# Nanobody variants against a Bacillota HAD superfamily hydrolase

The target is a HAD superfamily (subfamily IA) hydrolase, TIGR02254, from Bacillota.

Target sequence: MKKYIFLDIDNTLLDFNKCSKISIQEGFKKYGITYHEDVFDTFVKINDSLWEQIEEGKLTKTKLYEIRWNTIFRALKIDFEGHVFERYFVNSLNYIAKEVDGAYDLLQYLSNKYEVFLTSNAPYDQQWNRLKIADMLKYVKKIYASEKIGCAKPNKRFFNYCINDIGITDKNEIMIIGDSYSADVQGGINSQIETIWFDRNKKGINDSLATYKINSLYEIMNIL

Starting nanobody, numbered sequentially along the chain: EVQLLESGGGEVQPGGSLRLSCAASGFTFSSYNMSWYRQAPGKQREWVSVINTDGNTYYAESVKGRFTISRDNAKNTLYLQMSSLRAEDTAVYYCARFNKENPGQFKISWGQGTLVTVKP

Folding the sequences together gives this model.
């Protein structure tokens, strides 16, 4: 019987792509930079590549923030200071909270039946502010961010910290829910916790070890 | 043995209505949240609607306001009332239940499906 839910934030509850696109469009307007139709796709490609390097241990988050927008502007042939836009971008994301379809309804449903905890590899204050804006804080017991724990998903120590902090004695009572196979599903495998993989992009990994795979958050109401 | 049997599909004009039924047996129907899914030709299965044991209902954005899910626990029957049907609603419709007693990976109890065709 499940009692505890560990639920991811970015691209599970809050749509990072929608939020980032809004931030970038507003930032280009603020700084007088013409917004081309290829800007967002270039951001996604470069941002994903940089985060892959972080996961491989080849790059730090600090270094990512120093080079990300310089790399993007160089690729777009835009003459603008990347560090100026980076400070704007990071700050802007604290105030943009666009939900994934069904996220609010899911939180309301889960909070009536389970103890809900949020997990994130993003900074704590950013996620707290965004959840406040989305009116979601009232449905969750606590937010666990890698910054405050000192390690990130999928590291076994991340979920072990959460389990110890809450006082959970039976891992069979926990369900992990998230969109990231490499962070959420692998984190569950590493800690021997059951997982629901939210496969938003319908990638359909053939050798998935997730306990359940879904394409809509509403499908969780069939499971839990 | 869990059995789910859909019925009520057919051909309908745009703007028309259909009512789908799903007769359930082999489990305590009132203890399960129940869903409708659909699969259009050449597309992946997609979730349509769910009704919870407490009676709360939720819908995919594409059908909200046009479809109504309901259940009759005394008859072990799930329903989908479809109104204002559009060509993009053409699909095989399935009722679905997840297996709580056997939560193995990718295991869902499905019916055989009932075809809904919306003709121009």
């Amino acid at each position: 019987m499940k009692k505890y839910i560990f639920l991811d934030i970015d691209n599970t509850l809050l749509d990072f792509n929608k939020c980032s696109k809004i931030s970038i469009q507003e930032g280009f307007k603020k700084y007088g930079i013409t917004y081309h139709e290829d800007v967002f796709d270039t951001f996604v490609k470069i941002n994903d590549s940089l985060w892959e390097q972080i996961e491989e241990g080849k790059l730090t988050k600090t270094k990512l923030y120093e080079i990300r927008w310089n790399t993007i502007f160089r690729a777009l042939k835009i003459d603008f200071e990347g560090h100026v836009f980076e400070r704007y971008f990071v700050n802007s994301l604290n105030y943009i909270a666009k939900e994934v379809d069904g996220a609010y309804d899911l939180l309301q449903y889960l909070s009536n039946k389970y103890e809900v905890f949020l997990t994130s590899n993003a900074p704590y204050d950013q996620q707290w502010n965004r959840l406040k804006i989305a009116d979601m804080l009232k449905y969750v017991k606590k937010i666990y961010a890698s910054e405050k724990i000192g390690c990130a998903k999928p590291n076994k120590r991340f979920f072990n910290y959460c389990i110890n902090d809450i006082g959970i004695t039976d891992k069979n009572e926990i369900m992990i829910i998230g969109d990231s196979y490499s962070a959420d599903v692998q984190g569950g495998i590493n800690s021997q916790i059951e997982t629901i993989w939210f496969d938003r992009n319908k990638k359909g990994i053939n050798d998935s070890l997730a306990t359940y795979k879904i394409n809509s958050l509403y499908e969780i109401m069939n499971i839990l | 043995e869990v059995q789910l049997l859909e019925s009520g599909g057919g051909e309908v004009q745009p703007g028309g209505s259909l009512r789908l039924s799903c007769a359930a047996s082999g489990f305590t129907f009132s203890s399960y949240n129940m869903s409708w899914y659909r699969q259009a030709p050449g597309k992946q299965r997609e979730w349509v609607s769910v009704i919870n044991t407490d009676g709360n209902t939720y819908y995919a954005e594409s059908v909200k306001g046009r479809f109504t899910i309901s259940r009759d626990n005394a008859k072990n029957t799930l329903y989908l009332q479809m109104s204002s049907l559009r060509a993009e609603d053409t699909a095989v419709y399935y009722c679905a239940r997840f297996n709580k007693e056997n939560p193995g990976q990718f295991k869902i109890s499905w019916g055989q499906g009932t075809l809904v065709t919306v003709k121009p």

Nothing here is measured in the laboratory: all structures and effects on binding are computed.

## Binder residues near target Y218, M221 and N222

For the Y58L variant, the predicted strength of binding shrinks sharply relative to the starting design, which is the initial baseline. Binder Y58, in CDR2, rests against target D105, Y218 and M221. With leucine there, the model cannot place the nanobody reliably. Leucine is hydrophobic but lacks the broad, flat ring, which suggests that shape matters on this surface. The edit is dropped.

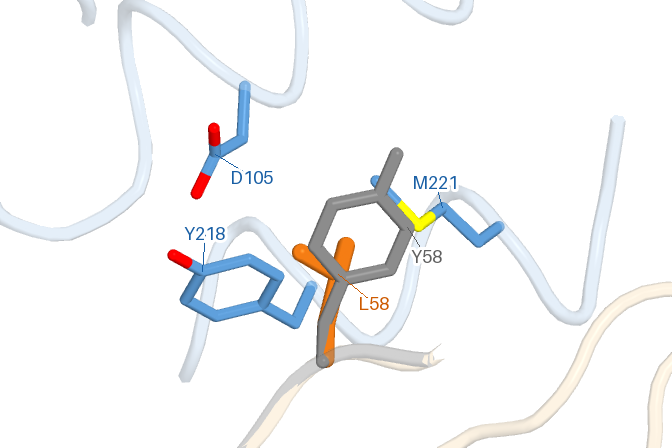
Y58L laid onto the earlier design's pose, with the old side chain in gray, the new one in orange and target D105, Y218 and M221 in blue. The close-ups each come from a single predicted structure, whose polar contacts are dashed; the text follows the consensus of the predictions, so the two can differ.

Our model suggests that S35G greatly hinders recognition of the target. Binder S35, in CDR1, forms a hydrogen bond with target N222, and the glycine variant has no dependable binding position. Glycine removes the hydroxyl and makes the backbone more flexible, and either change could contribute. The baseline keeps S35.

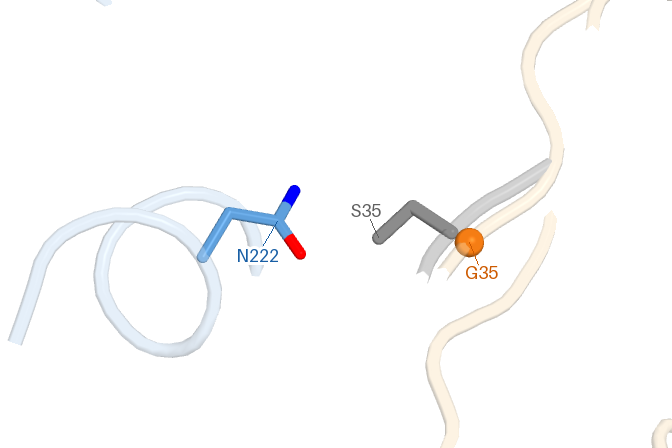
S35G laid onto the earlier design's pose, beside target N222.

Per the model, Y59L probably does little to alter affinity for the target. Although it is next to Y58 in CDR2, binder Y59 only grazes target Y218, and leucine does the same. The ring at this position appears to add little to the interface. The baseline is unchanged.

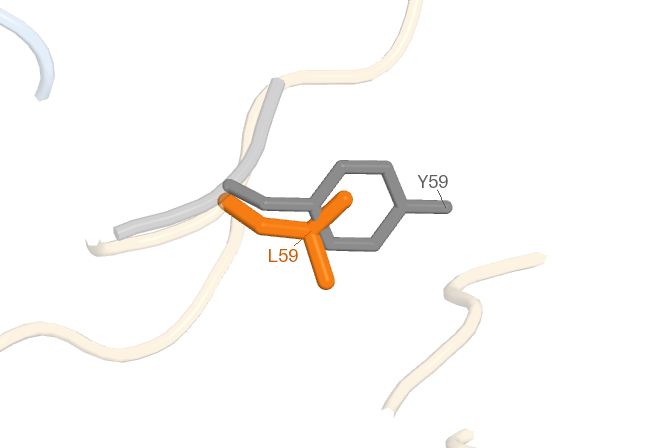
Y59L, with no target residue near enough to be drawn.

## CDR2 around target M221

For the N52L variant, the computed strength of binding grows. Binder N52, in CDR2, lies against target Y109 without forming a hydrogen bond to it. Leucine keeps that contact and also reaches target M221. An aromatic ring and a methionine offer a largely nonpolar surface, which plausibly suits leucine better than a polar amide. N52L joins the baseline.

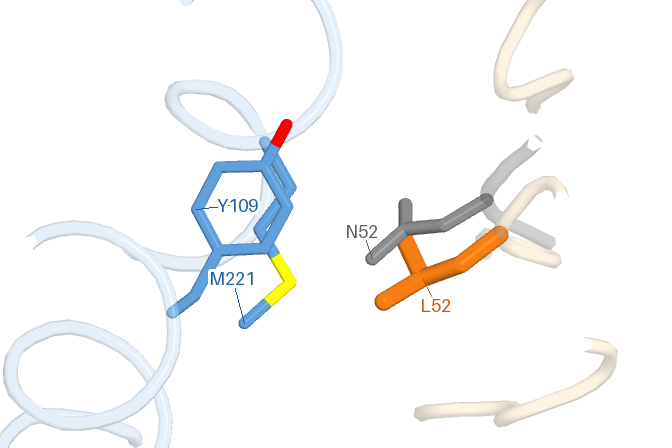
N52L with target Y109 and M221.

Our model suggests that Y58L, now made alongside L52, again severely hinders recognition. Binder Y58 still sits against target D105, Y218 and M221 in the baseline, and its replacement leaves the arrangement of the complex uncertain. The added contact between binder L52 and target M221 evidently cannot make up for the ring, and the edit is discarded.

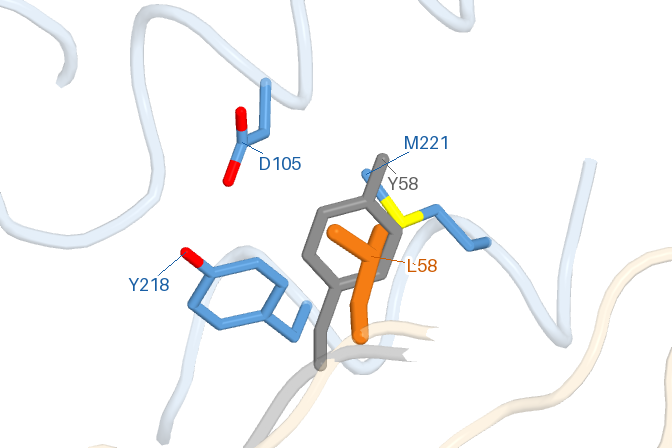
Y58L with target D105, Y218 and M221.

Per the model, Y58R probably lowers affinity by a wide margin. Arginine could in principle pair with target D105, but no reliable complex emerges to support such a pairing. A flexible, charged side chain is likely a poor substitute for tyrosine against target Y218 and M221. Binder Y58 stays.

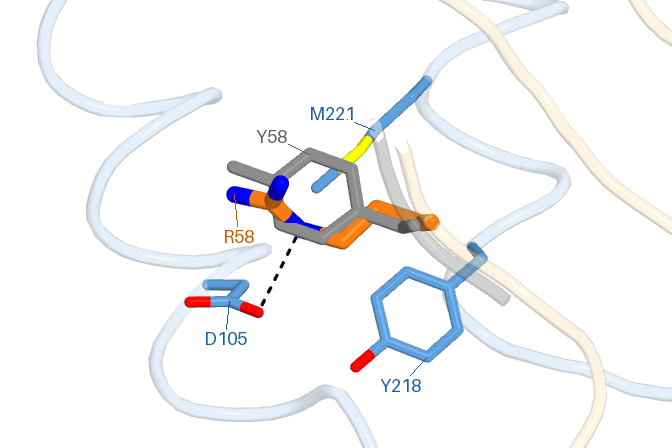
Y58R with target D105, Y218 and M221.

## CDR3 and CDR2 positions, from target Y212 to Q108

For the N99D+K100R+F106L variant, the predicted strength of binding grows. None of these CDR3 residues holds a consistent target contact in the baseline, although binder F106 lies against target K213 in the starting design. After the edits, binder L106 rests on target Y212, and binder R100 donates a hydrogen bond to the backbone of target L224. Binder D99 remains without a steady partner.

R100 also comes close to target K113, a potentially unfavorable meeting of positive charges. The new packing and hydrogen bonding may outweigh that cost, but the gain cannot be assigned to any single edit. All three are carried forward.

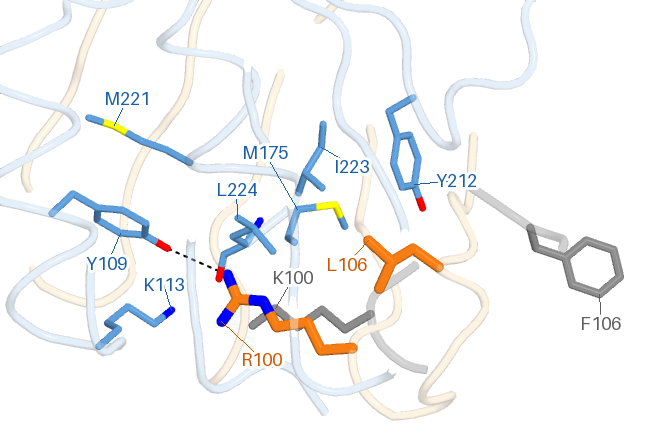
K100R and F106L with nearby target residues, including K113, Y212 and L224.

Our model suggests that N56K+D99N+K107E does not appreciably affect recognition. In CDR2, binder N56 has no lasting target contact, while lysine brushes target Q108. In CDR3, position 99 stays unengaged on returning to asparagine, and position 107 goes from a faint contact with target Y212 to a hydrogen bond with it. That bond uses the binder's backbone, so it does not imply a preference for glutamate. The edits may each be neutral or may offset one another, and none is kept.

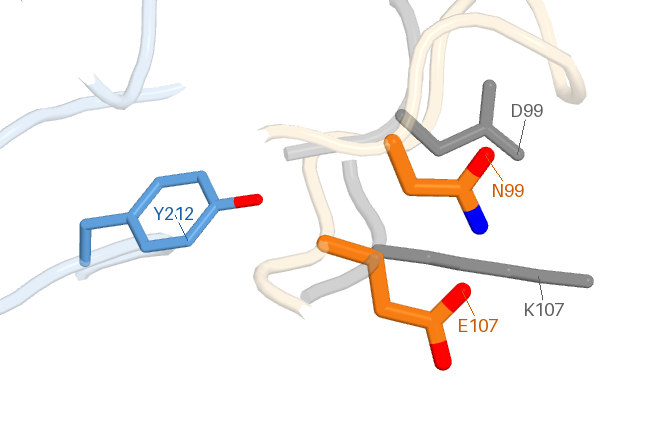
K107E and D99N with target Y212.

Per the model, S35N+Y58I+R100W probably lowers affinity steeply. In the baseline, binder S35 bonds to target N222, binder Y58 covers target D105, Y218 and M221, and binder R100 bonds to the backbone of target L224. The variant cannot be positioned with confidence, so its contacts are unknown. Loss of the ring at 58 would fit the earlier results, but the bulkier residues at 35 and 100 could also interfere. The baseline stands.

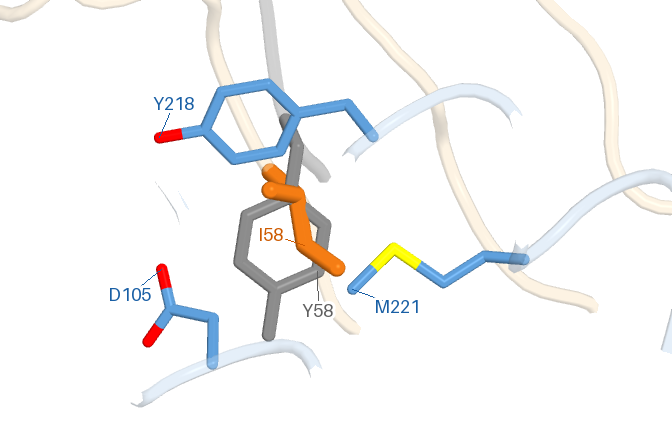
Y58I with target D105, Y218 and M221.

For the R100M+G104H+L106W variant, the modelled strength of binding falls markedly. Within CDR3, methionine removes the hydrogen-bonding group of R100, along with its charge near target K113. Histidine adds bulk where G104 skims target E194, and tryptophan replaces the smaller L106 against target Y212. Crowding or a changed loop shape is possible, but without a trustworthy structure the cause remains open. These edits are not retained.

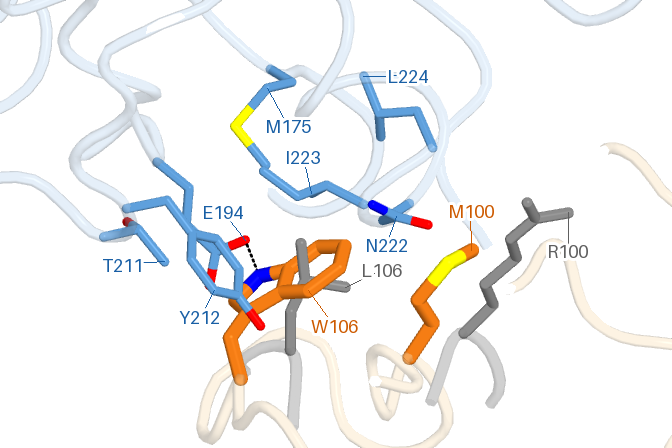
L106W and R100M with nearby target residues, including E194, Y212, I223 and L224.

## Target Y109 and the edges of the interface

Our model suggests that N56R enhances recognition of the target. Binder N56, in CDR2, has no stable partner, whereas arginine makes glancing contact with target Q108 and Y109. Its length may help it reach this helix, though such light contacts do not fully explain the gain. Lysine also reaches Q108 in an earlier variant with no net benefit, but the accompanying edits prevent a direct comparison. N56R enters the baseline.

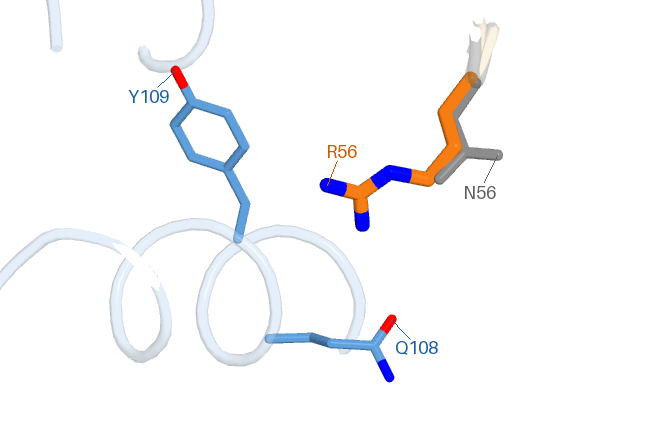
N56R with target Q108 and Y109.

Per the model, N33I+R56L+G104R probably lowers affinity substantially. Binder N33, in CDR1, forms hydrogen bonds with target Y109 and the backbone of target M221. The isoleucine side chain cannot make these bonds and only loosely meets target Y109, M221 and N222. Binder L56 gives up the light contacts of arginine, and the unedited binder F98 loses its packing against target I223.

Binder R104 gains a hydrogen bond and packing with target N172, but these do not compensate. Loss of the N33 bonds is a plausible cause, although no variant isolates it. The baseline is kept.

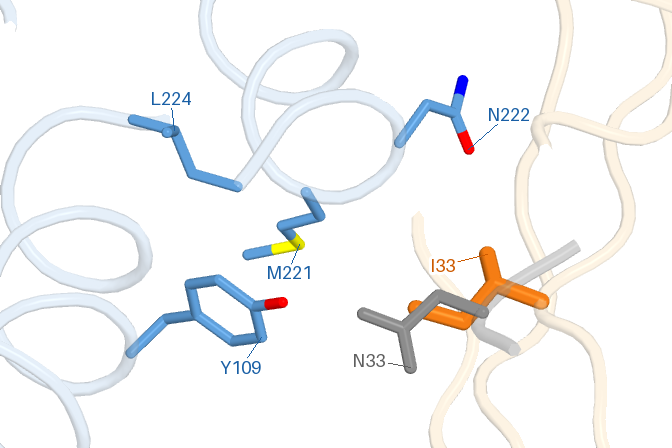
N33I with target Y109, M221, N222 and L224.

## The surface around target D105, Y218 and M221

For the N33M+V50Q+Y58I variant, the expected strength of binding shrinks greatly. Methionine lacks the amide with which binder N33 can bond to target Y109 and M221. Glutamine puts a longer, polar side chain where binder V50, in CDR2, lightly meets target Y218, M221 and N222. Isoleucine removes the ring at 58. The model settles on no convincing complex, and the individual effects cannot be separated. None of the edits is adopted.

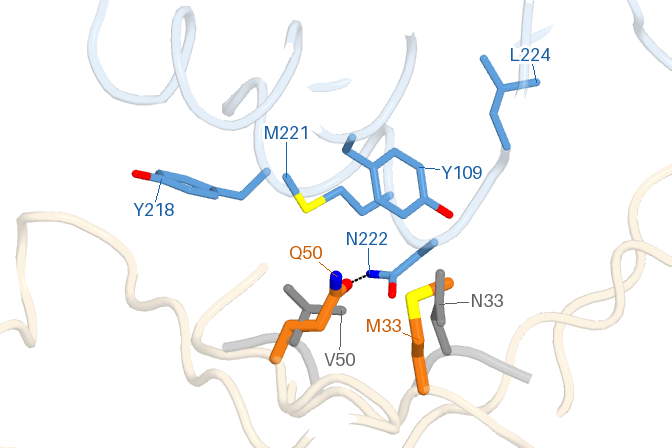
N33M and V50Q with nearby target residues, including Y109, Y218, M221 and N222.

Our model suggests that Y58F leaves recognition essentially unaffected. Phenylalanine lies against target D105, Y218 and M221 just as tyrosine does. Because only the hydroxyl is removed, the result points to the aromatic ring as the useful part of this side chain. With no clear gain, the baseline retains tyrosine.

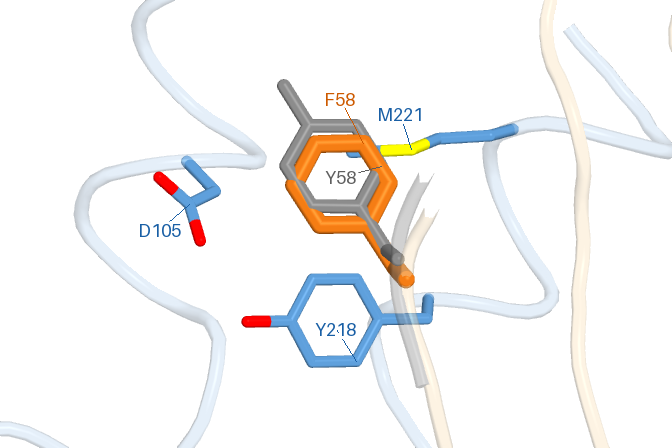
Y58F with target D105, Y218 and M221.

Per the model, Y58D probably causes a large drop in affinity, and the nanobody's placement becomes unreliable. Aspartate is likely too short and polar to cover target Y218 and M221 as the ring does, and it would bring a negative charge toward target D105. The edit is dropped.

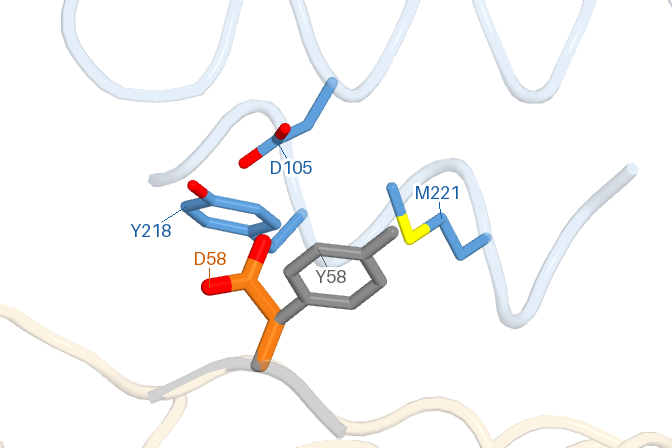
Y58D laid onto the earlier design's pose, with target D105, Y218 and M221.

## The interface as a whole

The best design of the series carries N52L+N56R+N99D+K100R+F106L. It is predicted to bind far better than the starting design, and its interface is modelled with confidence.

Final sequence: EVQLLESGGGEVQPGGSLRLSCAASGFTFSSYNMSWYRQAPGKQREWVSVILTDGRTYYAESVKGRFTISRDNAKNTLYLQMSSLRAEDTAVYYCARFDRENPGQLKISWGQGTLVTVKP

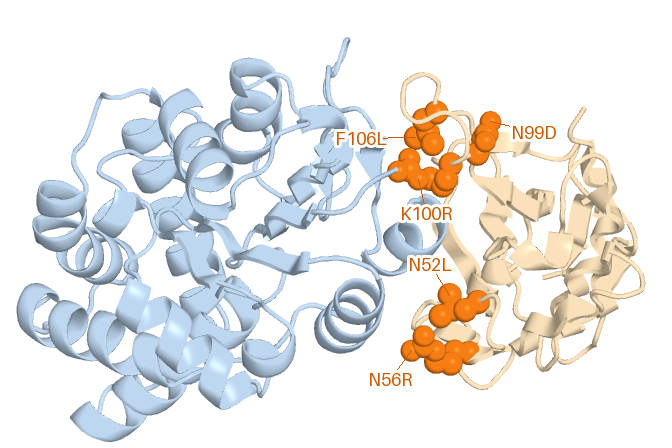
The whole final complex, with the target in pale blue, the binder in pale orange and the side chains that differ from the start as orange spheres.

In this complex, binder R100 forms a hydrogen bond with target Y212 and rests against target I223. These partners differ from its earlier ones, so its exact role is less certain. The binder's framework also takes part: Y37 bonds to target E219, W47 lies across target S216, Y218 and E219, and E46 forms a salt bridge with target K202. Binder F98 sits against target N222 and I223, while binder E61 remains near the like charge of target D101. No variant edits these framework positions or F98.

The predictions favor a binder that covers the surface around target M221 with an aromatic ring at position 58, either tyrosine or phenylalanine, and a nonpolar leucine at 52. They favor keeping small hydrogen-bonding side chains in CDR1: serine at 35 for target N222 and, on less direct evidence, asparagine at 33 for target Y109 and the M221 backbone. Arginine is preferred to asparagine at 56, D99, R100 and L106 are favored as a set in CDR3, and position 59 tolerates leucine. The predictions argue against aliphatic or charged residues at 58 and glycine at 35. More tentatively, since these changes appear only in combination, they disfavor nonpolar replacements at 33 or 100 and added bulk at 104.